The target was a peptidase M48 domain-containing protein from an unclassified member of the Methylococcaceae, and its sequence here may cover just one domain. The binding site spanned several helices, a stretch of strand and neighbouring loops.

Target sequence: MSVEGEKQLGEENARQVAEQMGIFDNPELVSYIQSIGQRQAEKSPYQDVNYQFQIVDLEEPNAFALPGGYVYVSRGLLLLLNSEDELAGVIGHEIGHV

Starting antibody Fv: VH: EVKLLESGPGLVQPSQTLSLTCTVSGFSLTDYTVSWVRQPPGKGLEWIAAITFNGLESYNSALKSRLSINRDTSKSQVFLKMNSLQTEDTAIYFCTREGAYQSLDYWGPGTMVTVSS VL: DIQMTQSPPSLSASLGDKVTITCQASQDVLGFLAWYQQKPGKAPRQLIRYASELALGTPSRFSGSGSGRDFSFSISNVASEDIASYYCLQSFLSATFGAGTKLEIK

Predicted complex (target, then binder):
């Protein structure tokens, strides 16, 4: 699949996440997640991907990445994590899979 | 080269505890989730348990009360225990690695477990 | 728990046919659906990941499509080496396999 096809598929699935599951609307927490994600992305050898980081409104712990660099952490997973280092590890793992 | 290899007792009796080991090479357990999947003779695949790259455990809800999964990352081994075996637990048991999009990309050859008196 | 309904349970095809297998999820799994081929006595082999992406080494006559809850897998130009069982797997929350489809060549 082409890079443009991955971006289009990722955009469609990102809309589905927002519509079907919901995005957790806490601006301060989202900004915090974004800052961690950007630092992890800067450490990645794959600098040409524009990553986006969001919190999905799911009670079950989960983290996943969509084609095109859309990375999500569930609200349920955030409740289990005990430190910024643990969160950074999860986010870095998902970046590694993109 | 990524490899997974299961080992286990082969034949066990009902009510005993099954202990299986998956030995991996070519990747680190701190980087990848490993799952166990079983297949009774002539039947389909059943996911039964996983342990994540950061040590979180998950279980098939129907089997959860009898299962435990753990690992020794320094030995590259994942362990599965299943208590209170019954003949219906007779199956080939596979360990497999989670890859892209949480799908199962590399599989071991499986080990046959027969539960019979 | 997410349930996967796979159809049909078995298929008989002639060489050169196109066959289609479907899986339906009980809830939205986005594109987190993979397809596996299993030949007798062997471990499963991943053919397709993320609904439509061919895994390394998968011949182009295999294809997958779908998103959300409804997914399809097709083999065009069926060959004798395609005799196998085929399984879908949702991997969004935990993991759930479909019941499988046996493909036979008549």
């Amino acid at each position: 699949m082409s890079v443009e096809g991955e971006k289009q598929l990722g955009e469609e699935n990102a809309r589905q996440v927002a519509e079907q599951m919901g995005i957790f609307d806490n601006p301060e927490l989202v900004s915090y997640i974004q800052s961690i994600g950007q630092r992890q992305a800067e450490k990645s050898p794959y600098q040409d991907v524009n990553y986006q980081f969001q919190i999905v409104d799911l009670e079950e712990p989960n983290a996943f990445a969509l084609p095109g660099g859309y990375v999500y952490v569930s609200r349920g997973l955030l409740l289990l994590l005990n430190s910024e280092d643990e969160l950074a590890g999860v986010i870095g793992h998902e970046i590694g899979h993109v | 080269e990524v490899k997974l290899l299961e080992s286990g007792p082969g034949l066990v009796q009902p009510s005993q505890t099954l202990s299986l080991t998956c030995t991996v090479s070519g990747f680190s357990l701190t980087d990848y989730t490993v799952s166990w999947v079983r297949q009774p003779p002539g039947k389909g695949l059943e996911w039964i348990a996983a342990i994540t790259f950061n040590g979180l455990e998950s279980y098939n809800s129907a089997l959860k009360s009898r299962l435990s999964i753990n690992r020794d990352t320094s030995k590259s081994q994942v362990f599965l225990k299943m208590n209170s075996l019954q003949t219906e637990d007779t199956a080939i048991y596979f360990c497999t690695r989670e890859g892209a999009y949480q799908s199962l990309d590399y599989w071991g050859p499986g080990t046959m477990v027969t539960v019979s008196s | 728990d997410i349930q996967m309904t796979q159809s049909p349970p078995s298929l008989s095809a002639s060489l050169g046919d196109k066959v289609t297998i479907t899986c339906q999820a009980s809830q939205d799994v986005l594109g987190f659906l993979a397809w596996y081929q299993q030949k007798p006595g062997k471990a499963p082999r991943q053919l397709i990941r993320y609904a439509s992406e061919l895994a390394l080494g998968t011949p182009s006559r295999f294809s997958g499509s779908g998103s959300g809850r409804d997914f399809s897998f097709s083999i065009s130009n069926v060959a004798s080496e395609d005799i196998a069982s085929y399984y879908c797997l949702q991997s969004f929350l935990s993991a759930t396999f479909g019941a499988g489809t046996k493909l036979e060549i008549k």

Residues are numbered sequentially along each chain, not by an antibody scheme, and binder residues are marked heavy or light. Every structure and binding effect described here was computed rather than measured.

In the starting model, light Leu30 lay against target Gln16, Val17 and Met21, and light Phe32 against target Phe64 and Leu66. Light Tyr50 met target Leu9 and Pro67 and hydrogen-bonded to Asn13, while light Phe92 covered target Met21, Leu58 and Phe64 and made a backbone hydrogen bond to Asn62. Heavy Tyr101 rested on target Pro67, and heavy Asp31 and Phe53 engaged the helix carrying target His93.

Trial 1 introduced heavy Asp31Thr/Tyr101Lys. With this pair included, the binder was predicted to fall far short of the incumbent, the best design so far, which was then the starting Fv. Heavy Asp31 had made a backbone hydrogen bond to target His93, and heavy Tyr101 had covered target Pro67. The variant could not be placed reliably. Aromatic rings pack well against proline, so losing the tyrosine was a plausible cause.

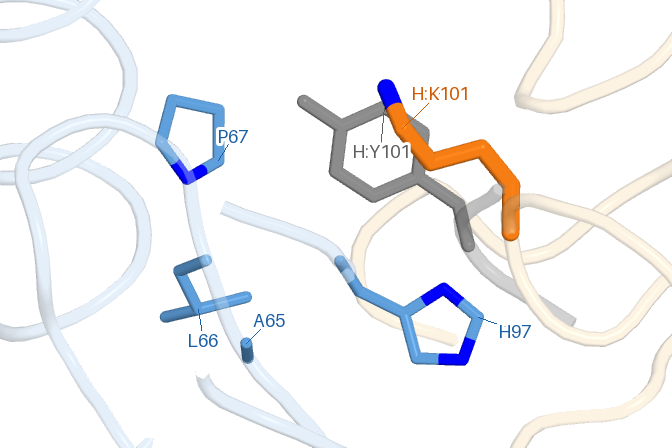
Heavy Tyr101Lys beside target Leu66, Pro67 and His97, with the old side chain gray, the new one orange and target residues blue. Dashes in these pictures mark polar contacts in a single prediction; the text counts only contacts that most of the models share.

Trial 2 tested heavy Asp31Tyr/Tyr101Met, and the computed outcome was a large loss of binding. No dependable binding geometry emerged. Methionine is hydrophobic but lacks the flat face that heavy Tyr101 had offered target Pro67, although the added bulk near target His93 could equally have been responsible.

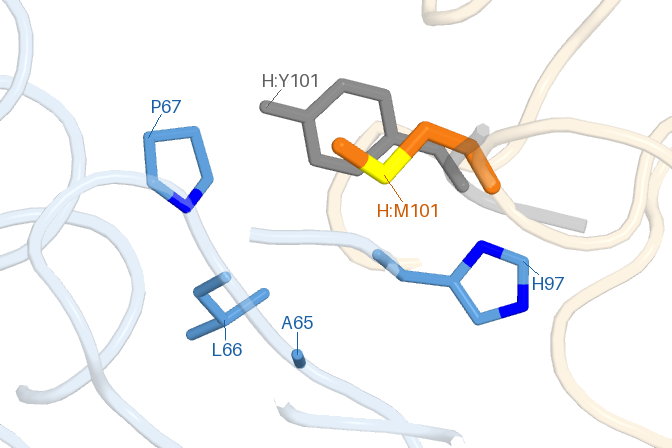
Heavy Tyr101Met beside target Leu66, Pro67 and His97.

In trial 3, once heavy Leu56Arg/Gln102Arg and light Leu30Phe were in place, the modelled binder held the target far more loosely. Heavy Leu56 had grazed target Leu77, heavy Gln102 had skimmed the target strand from Asn62 to Phe64, and light Leu30 had sat on target Gln16, Val17 and Met21. Without a credible pose, the loss could not be traced to the new charges or the larger ring.

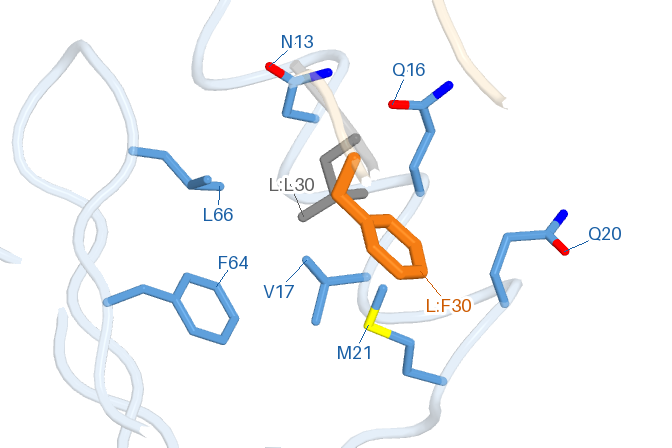
Light Leu30Phe, laid onto the earlier design's pose, with target Gln16, Val17, Gln20 and Met21.

Trial 4 made heavy Tyr32Asn/Phe53Tyr/Gln102Trp. Carrying these, the binder was expected to underperform the incumbent badly, and its position on the target was uncertain. Heavy Tyr32 had held no stable contact, whereas heavy Phe53 had pressed on target Val90 and His93. Burying a hydroxyl there, or fitting tryptophan beside the target strand, may have been costly.

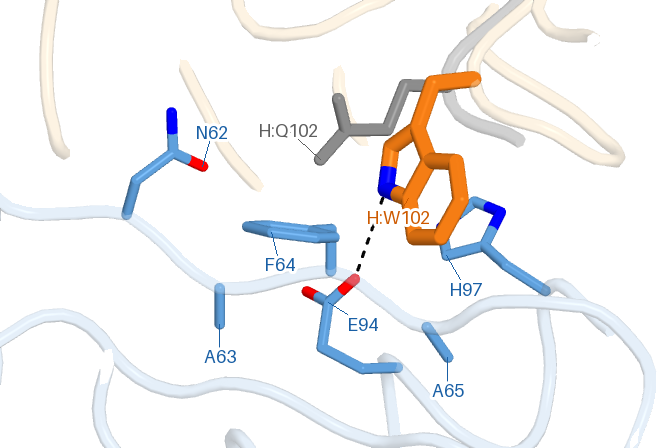
Heavy Gln102Trp near target Asn62, Phe64, Glu94 and His97.

For trial 5, light Leu30Lys/Gly31Arg, the predicted result was a steep drop in binding. Light Leu30 had covered target Val17 and Met21, and light Gly31 had brushed target Asn13. The new contacts could not be established, but long cationic side chains probably suited this partly nonpolar helix face poorly.

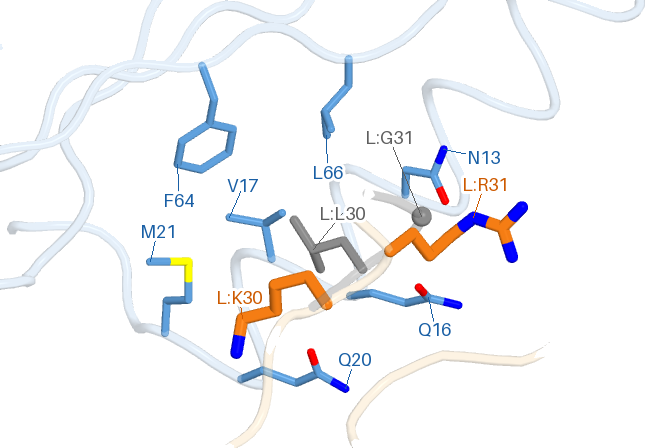
Light Leu30Lys/Gly31Arg with target Asn13, Gln16, Val17 and Met21.

After trial 6 installed heavy Phe53Glu/Gln102Leu and light Phe92Tyr, computed binding was far weaker, with no trustworthy pose. Glutamate put a charge where heavy Phe53 had met target Val90, and tyrosine added a hydroxyl where light Phe92 had nestled among target Met21, Leu58 and Phe64. Either could have carried a desolvation penalty, and the leucine's part was unresolved.

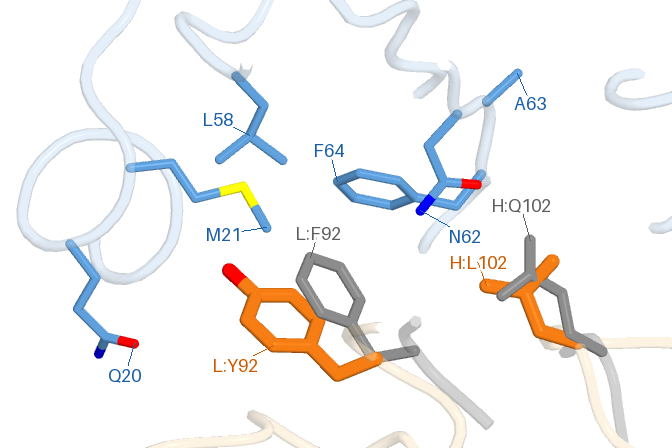
Light Phe92Tyr and heavy Gln102Leu with target Met21, Leu58, Asn62 and Phe64.

Trial 7 combined heavy Thr33Asp and light Leu30Phe. With both included, the binder was predicted to outbind the incumbent, and both were carried forward. Light Phe30 kept the leucine's contacts, extended to target Gln20 and made a backbone hydrogen bond to target Asn13. Heavy Asp33 lightly touched target His93, where threonine had had no consistent partner.

Elsewhere, light Asp28 gained a hydrogen bond to target Gln20, heavy Phe53 reached target Gly89, and light Glu53 came close to the like-charged target Glu6. Light Ser67, Phe92 and Leu93 lost contacts with target Gln16, Leu58 and Asn62, respectively. Broader coverage of the helix by the ring was a reasonable explanation for the gain, but neither substitution was isolated, and the same phenylalanine had been present in trial 3.

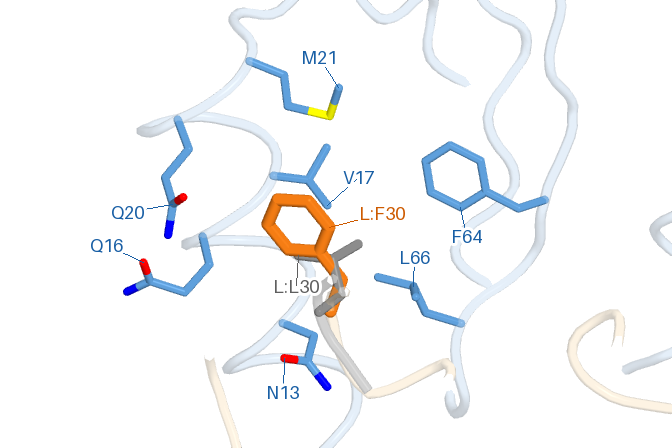
Light Leu30Phe with target Asn13, Gln16, Val17, Gln20 and Met21.

Trial 8 tried heavy Leu56Arg/Ala100Glu/Gln102Arg. The modelled outcome was no real change in binding, so the incumbent stayed. Heavy position 56 traded target Leu80 for Pro61, and heavy Glu100 only grazed target His97, as alanine had. Heavy Arg102 formed hydrogen bonds to target Asn62 and the Ala63 backbone, without net benefit. This variant contained every substitution from trial 3, so their effect evidently depended on the surrounding sequence.

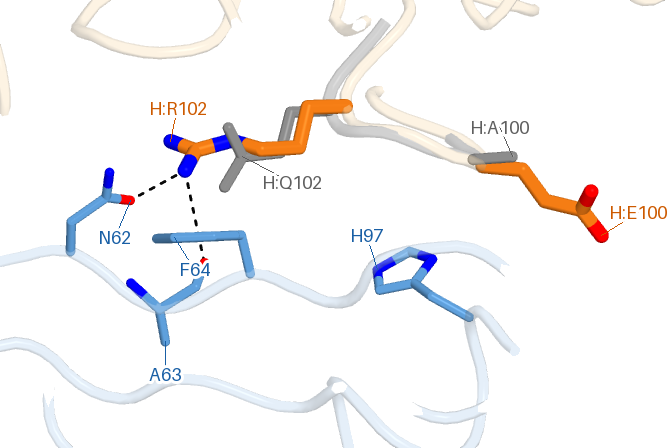
Heavy Ala100Glu/Gln102Arg with target Asn62, Ala63, Phe64 and His97.

In trial 9, once heavy Gly99Val and light Glu53Gly were made, the binder was predicted to bind much more loosely. Light Gly53 removed the charge near target Glu6 but offered no lasting contact in return. Heavy Val99 stayed marginal to target His97, yet the overall pose moved. Glycine permits backbone shapes that valine resists, so a distorted heavy CDR3 loop was one possibility.

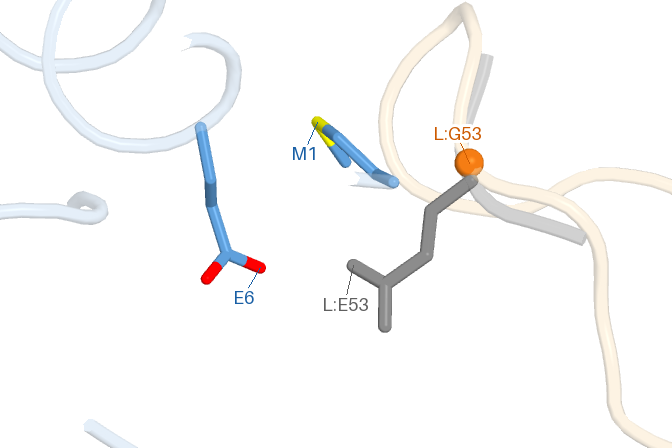
Light Glu53Gly near target Met1 and Glu6.

Trial 10 brought in heavy Phe53Trp/Gly99Leu/Tyr101Glu. With this set, predicted binding trailed the incumbent by a wide margin, and no convincing complex formed. Heavy Phe53 had fitted against target Gly89, Val90 and His93, where tryptophan may have been too large. The variant also gave up the loop glycine and the ring on target Pro67.

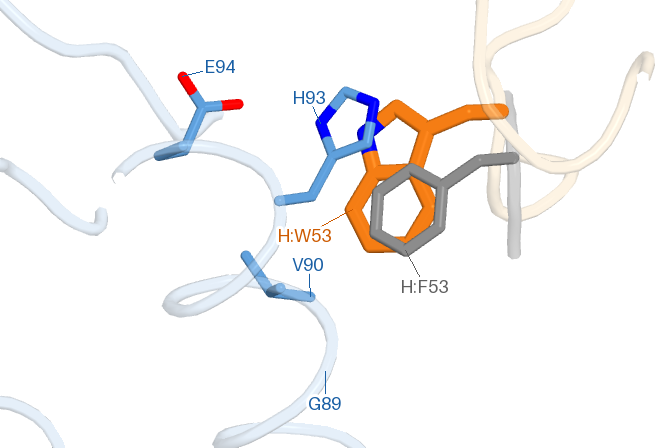
Heavy Phe53Trp with target Gly89, Val90, His93 and Glu94.

Trial 11 paired heavy Gly99Tyr with light Asp28His/Gly31Ser, and the result was a large computed loss of binding. Light Asp28 had hydrogen-bonded to target Gln20, while the heavy and light glycines had skirted target His97 and Asn13. The variant's placement was unreliable, leaving a broken hydrogen bond or crowding at either glycine as candidate causes.

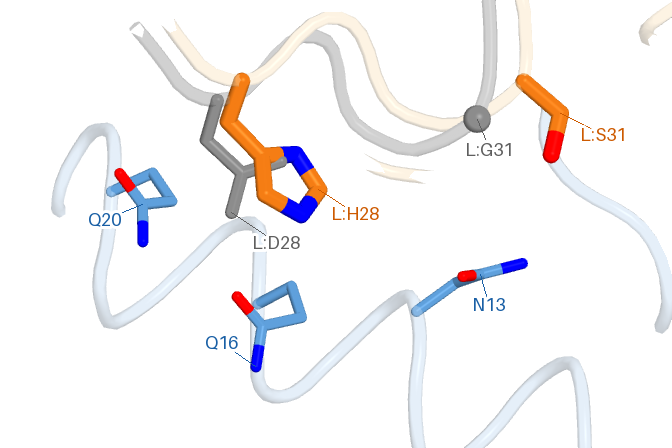
Light Asp28His/Gly31Ser with target Asn13, Gln16 and Gln20.

When trial 12 applied heavy Leu56Arg/Ala100Glu, the binder was expected to bind about as before, and the incumbent was retained. Heavy Arg56 lay on target Pro61 and Leu77 instead of Leu80, and heavy Glu100 remained at the fringe of target His97. Only heavy Gln102Arg separated this variant from trial 8, suggesting that its hydrogen bonds had added little, perhaps because they merely replaced bonds to water.

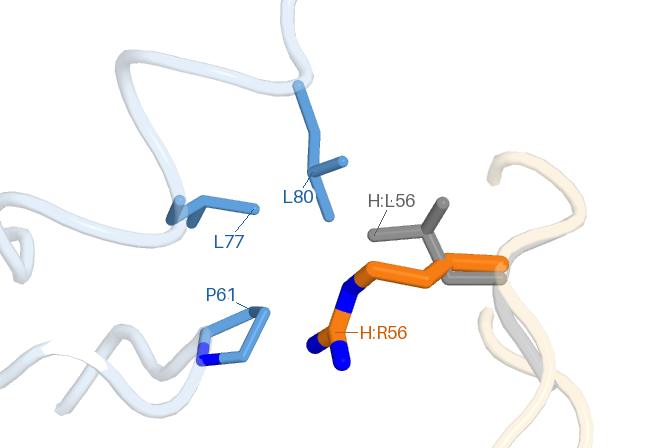
Heavy Leu56Arg with target Pro61, Leu77 and Leu80.

Trial 13 used heavy Gly99Ile/Tyr101Lys and light Phe30Asp. With these present, the binder was predicted to do far worse than the incumbent, and it found no well-defined pose. Light Phe30 had spread across target Gln16, Val17, Gln20 and Met21, a surface that a short carboxylate would probably cover poorly. Both heavy positions had also been altered in earlier losses.

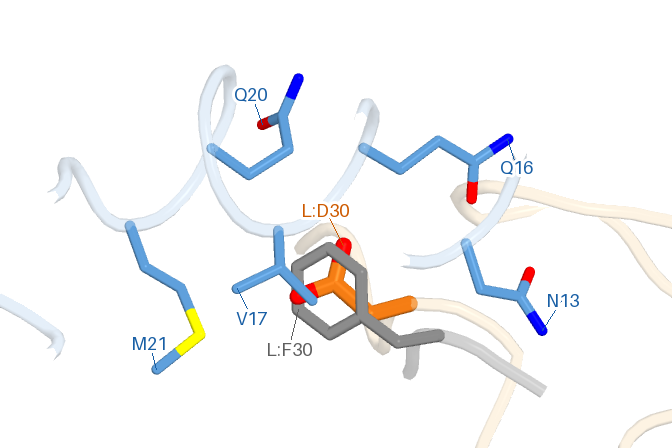
Light Phe30Asp with target Gln16, Val17, Gln20 and Met21.

For trial 14, heavy Phe53Ile/Gln102Val and light Gly31Ile, the modelled outcome was a severe loss of binding. The new contacts were indeterminate. Isoleucine kept heavy position 53 hydrophobic but removed the ring against target His93, hinting that shape mattered. Branched side chains beside the target strand and target Asn13 could also have interfered.

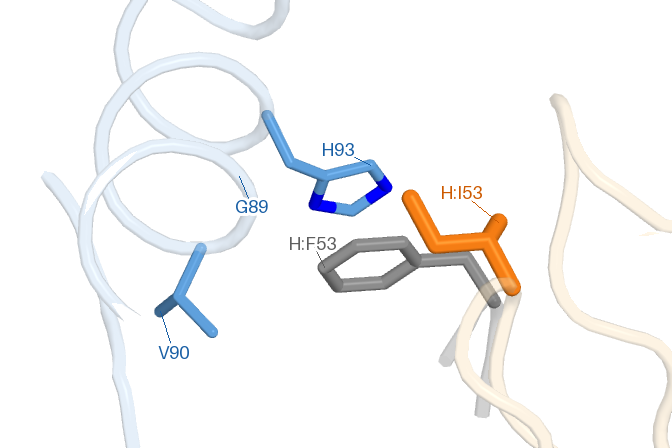
Heavy Phe53Ile, laid onto the earlier design's pose, with target Gly89, Val90 and His93.

Once trial 15 had made heavy Asp33Tyr/Gln102Ser, predicted binding was much weaker and the pose was in doubt. Heavy Asp33 had only brushed target His93, and heavy Gln102 the target strand. Such faint contacts did not explain so large a loss.

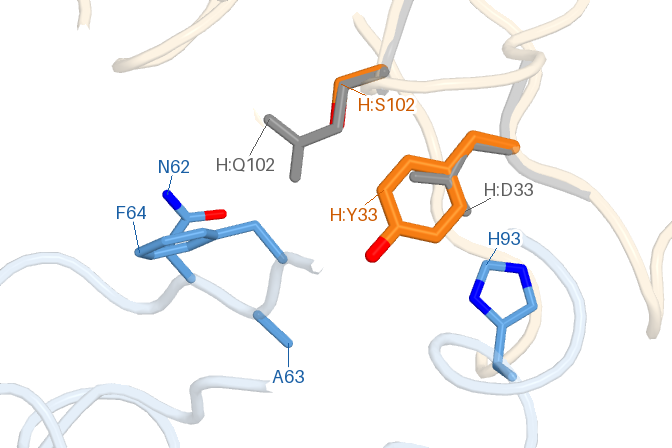
Heavy Asp33Tyr/Gln102Ser, laid onto the earlier design's pose, with target Asn62, Ala63, Phe64 and His93.

Trial 16 combined heavy Leu56Arg and light Glu53Met/Ala95Lys. With these included, the binder was computed to outbind the incumbent, and all three were carried forward. Light Met53 replaced a likely repulsion from target Glu6 with packing against target Met1, Glu6 and Pro67. Heavy Arg56 left target Leu80 and just reached Leu77 and Leu81, while light position 95 still had no regular partner. Heavy Tyr101 gained target Leu66, and light Phe30 lost its backbone hydrogen bond to target Asn13. The methionine was the likeliest contributor, since it supplied contacts that glycine had not in trial 9, but it was not tested alone.

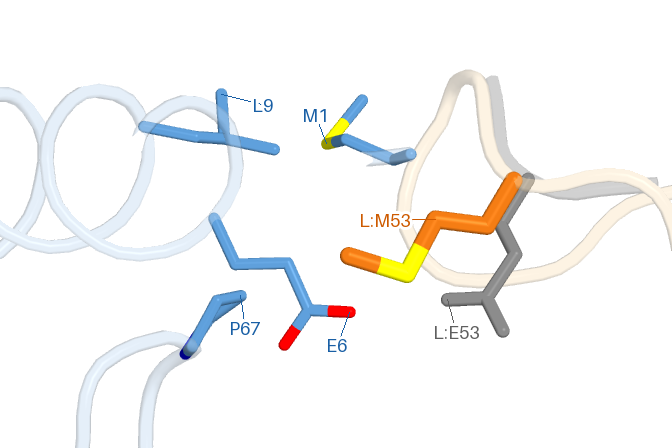
Light Glu53Met with target Met1, Glu6, Leu9 and Pro67.

Trial 17 tested heavy Asn54Phe/Arg56Phe. The predicted outcome was essentially unchanged binding, and the incumbent stood. Heavy position 54 went from grazing target Val90 to resting on Leu77, and heavy Phe56 settled against target Pro61 and Leu80. Extra hydrophobic contact in this area apparently bought little.

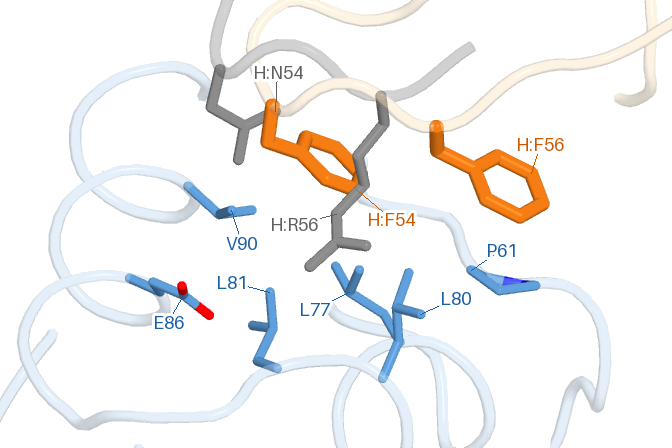
Heavy Asn54Phe/Arg56Phe with target Pro61, Leu77, Leu80 and Val90.

The best design overall came from trial 16 and carried heavy Thr33Asp/Leu56Arg and light Leu30Phe/Glu53Met/Ala95Lys. It was predicted to bind far better than the starting Fv, with moderate confidence in the modelled interface.

Final sequence: VH: EVKLLESGPGLVQPSQTLSLTCTVSGFSLTDYDVSWVRQPPGKGLEWIAAITFNGRESYNSALKSRLSINRDTSKSQVFLKMNSLQTEDTAIYFCTREGAYQSLDYWGPGTMVTVSS VL: DIQMTQSPPSLSASLGDKVTITCQASQDVFGFLAWYQQKPGKAPRQLIRYASMLALGTPSRFSGSGSGRDFSFSISNVASEDIASYYCLQSFLSKTFGAGTKLEIK

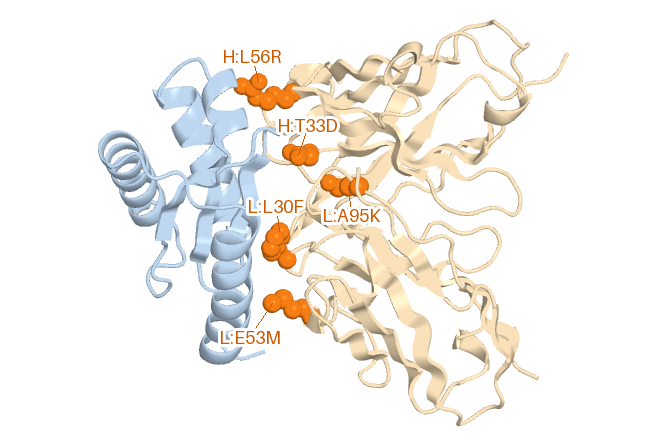
The whole final complex, with the target pale blue, the binder pale orange and side chains that differ from the start as orange spheres.

The predictions favoured a largely aromatic interface: light Phe30 on the target helix from Gln16 to Met21, light Phe32 and Phe92 around target Phe64, light Tyr50 and heavy Tyr101 at target Pro67, heavy Phe53 against target Gly89, Val90 and His93, and heavy Tyr32 on target His97. Hydrogen bonds from light Asp28, Tyr50 and Phe92 to target Gln20, Asn13 and Asn62, respectively, and from heavy Asp31 to target His93, accompanied that packing. Near target Glu6, they favoured an uncharged side chain long enough to pack, such as light Met53.

They disfavoured variants that put a charge at light position 30 or replaced heavy Phe53, heavy Tyr101, heavy Gly99 or light Gly31, although those substitutions always came with others. Heavy positions 54, 56 and 100 could accept quite different side chains, but added contacts at heavy 54, 56 and 102 brought no evident gain in predicted binding.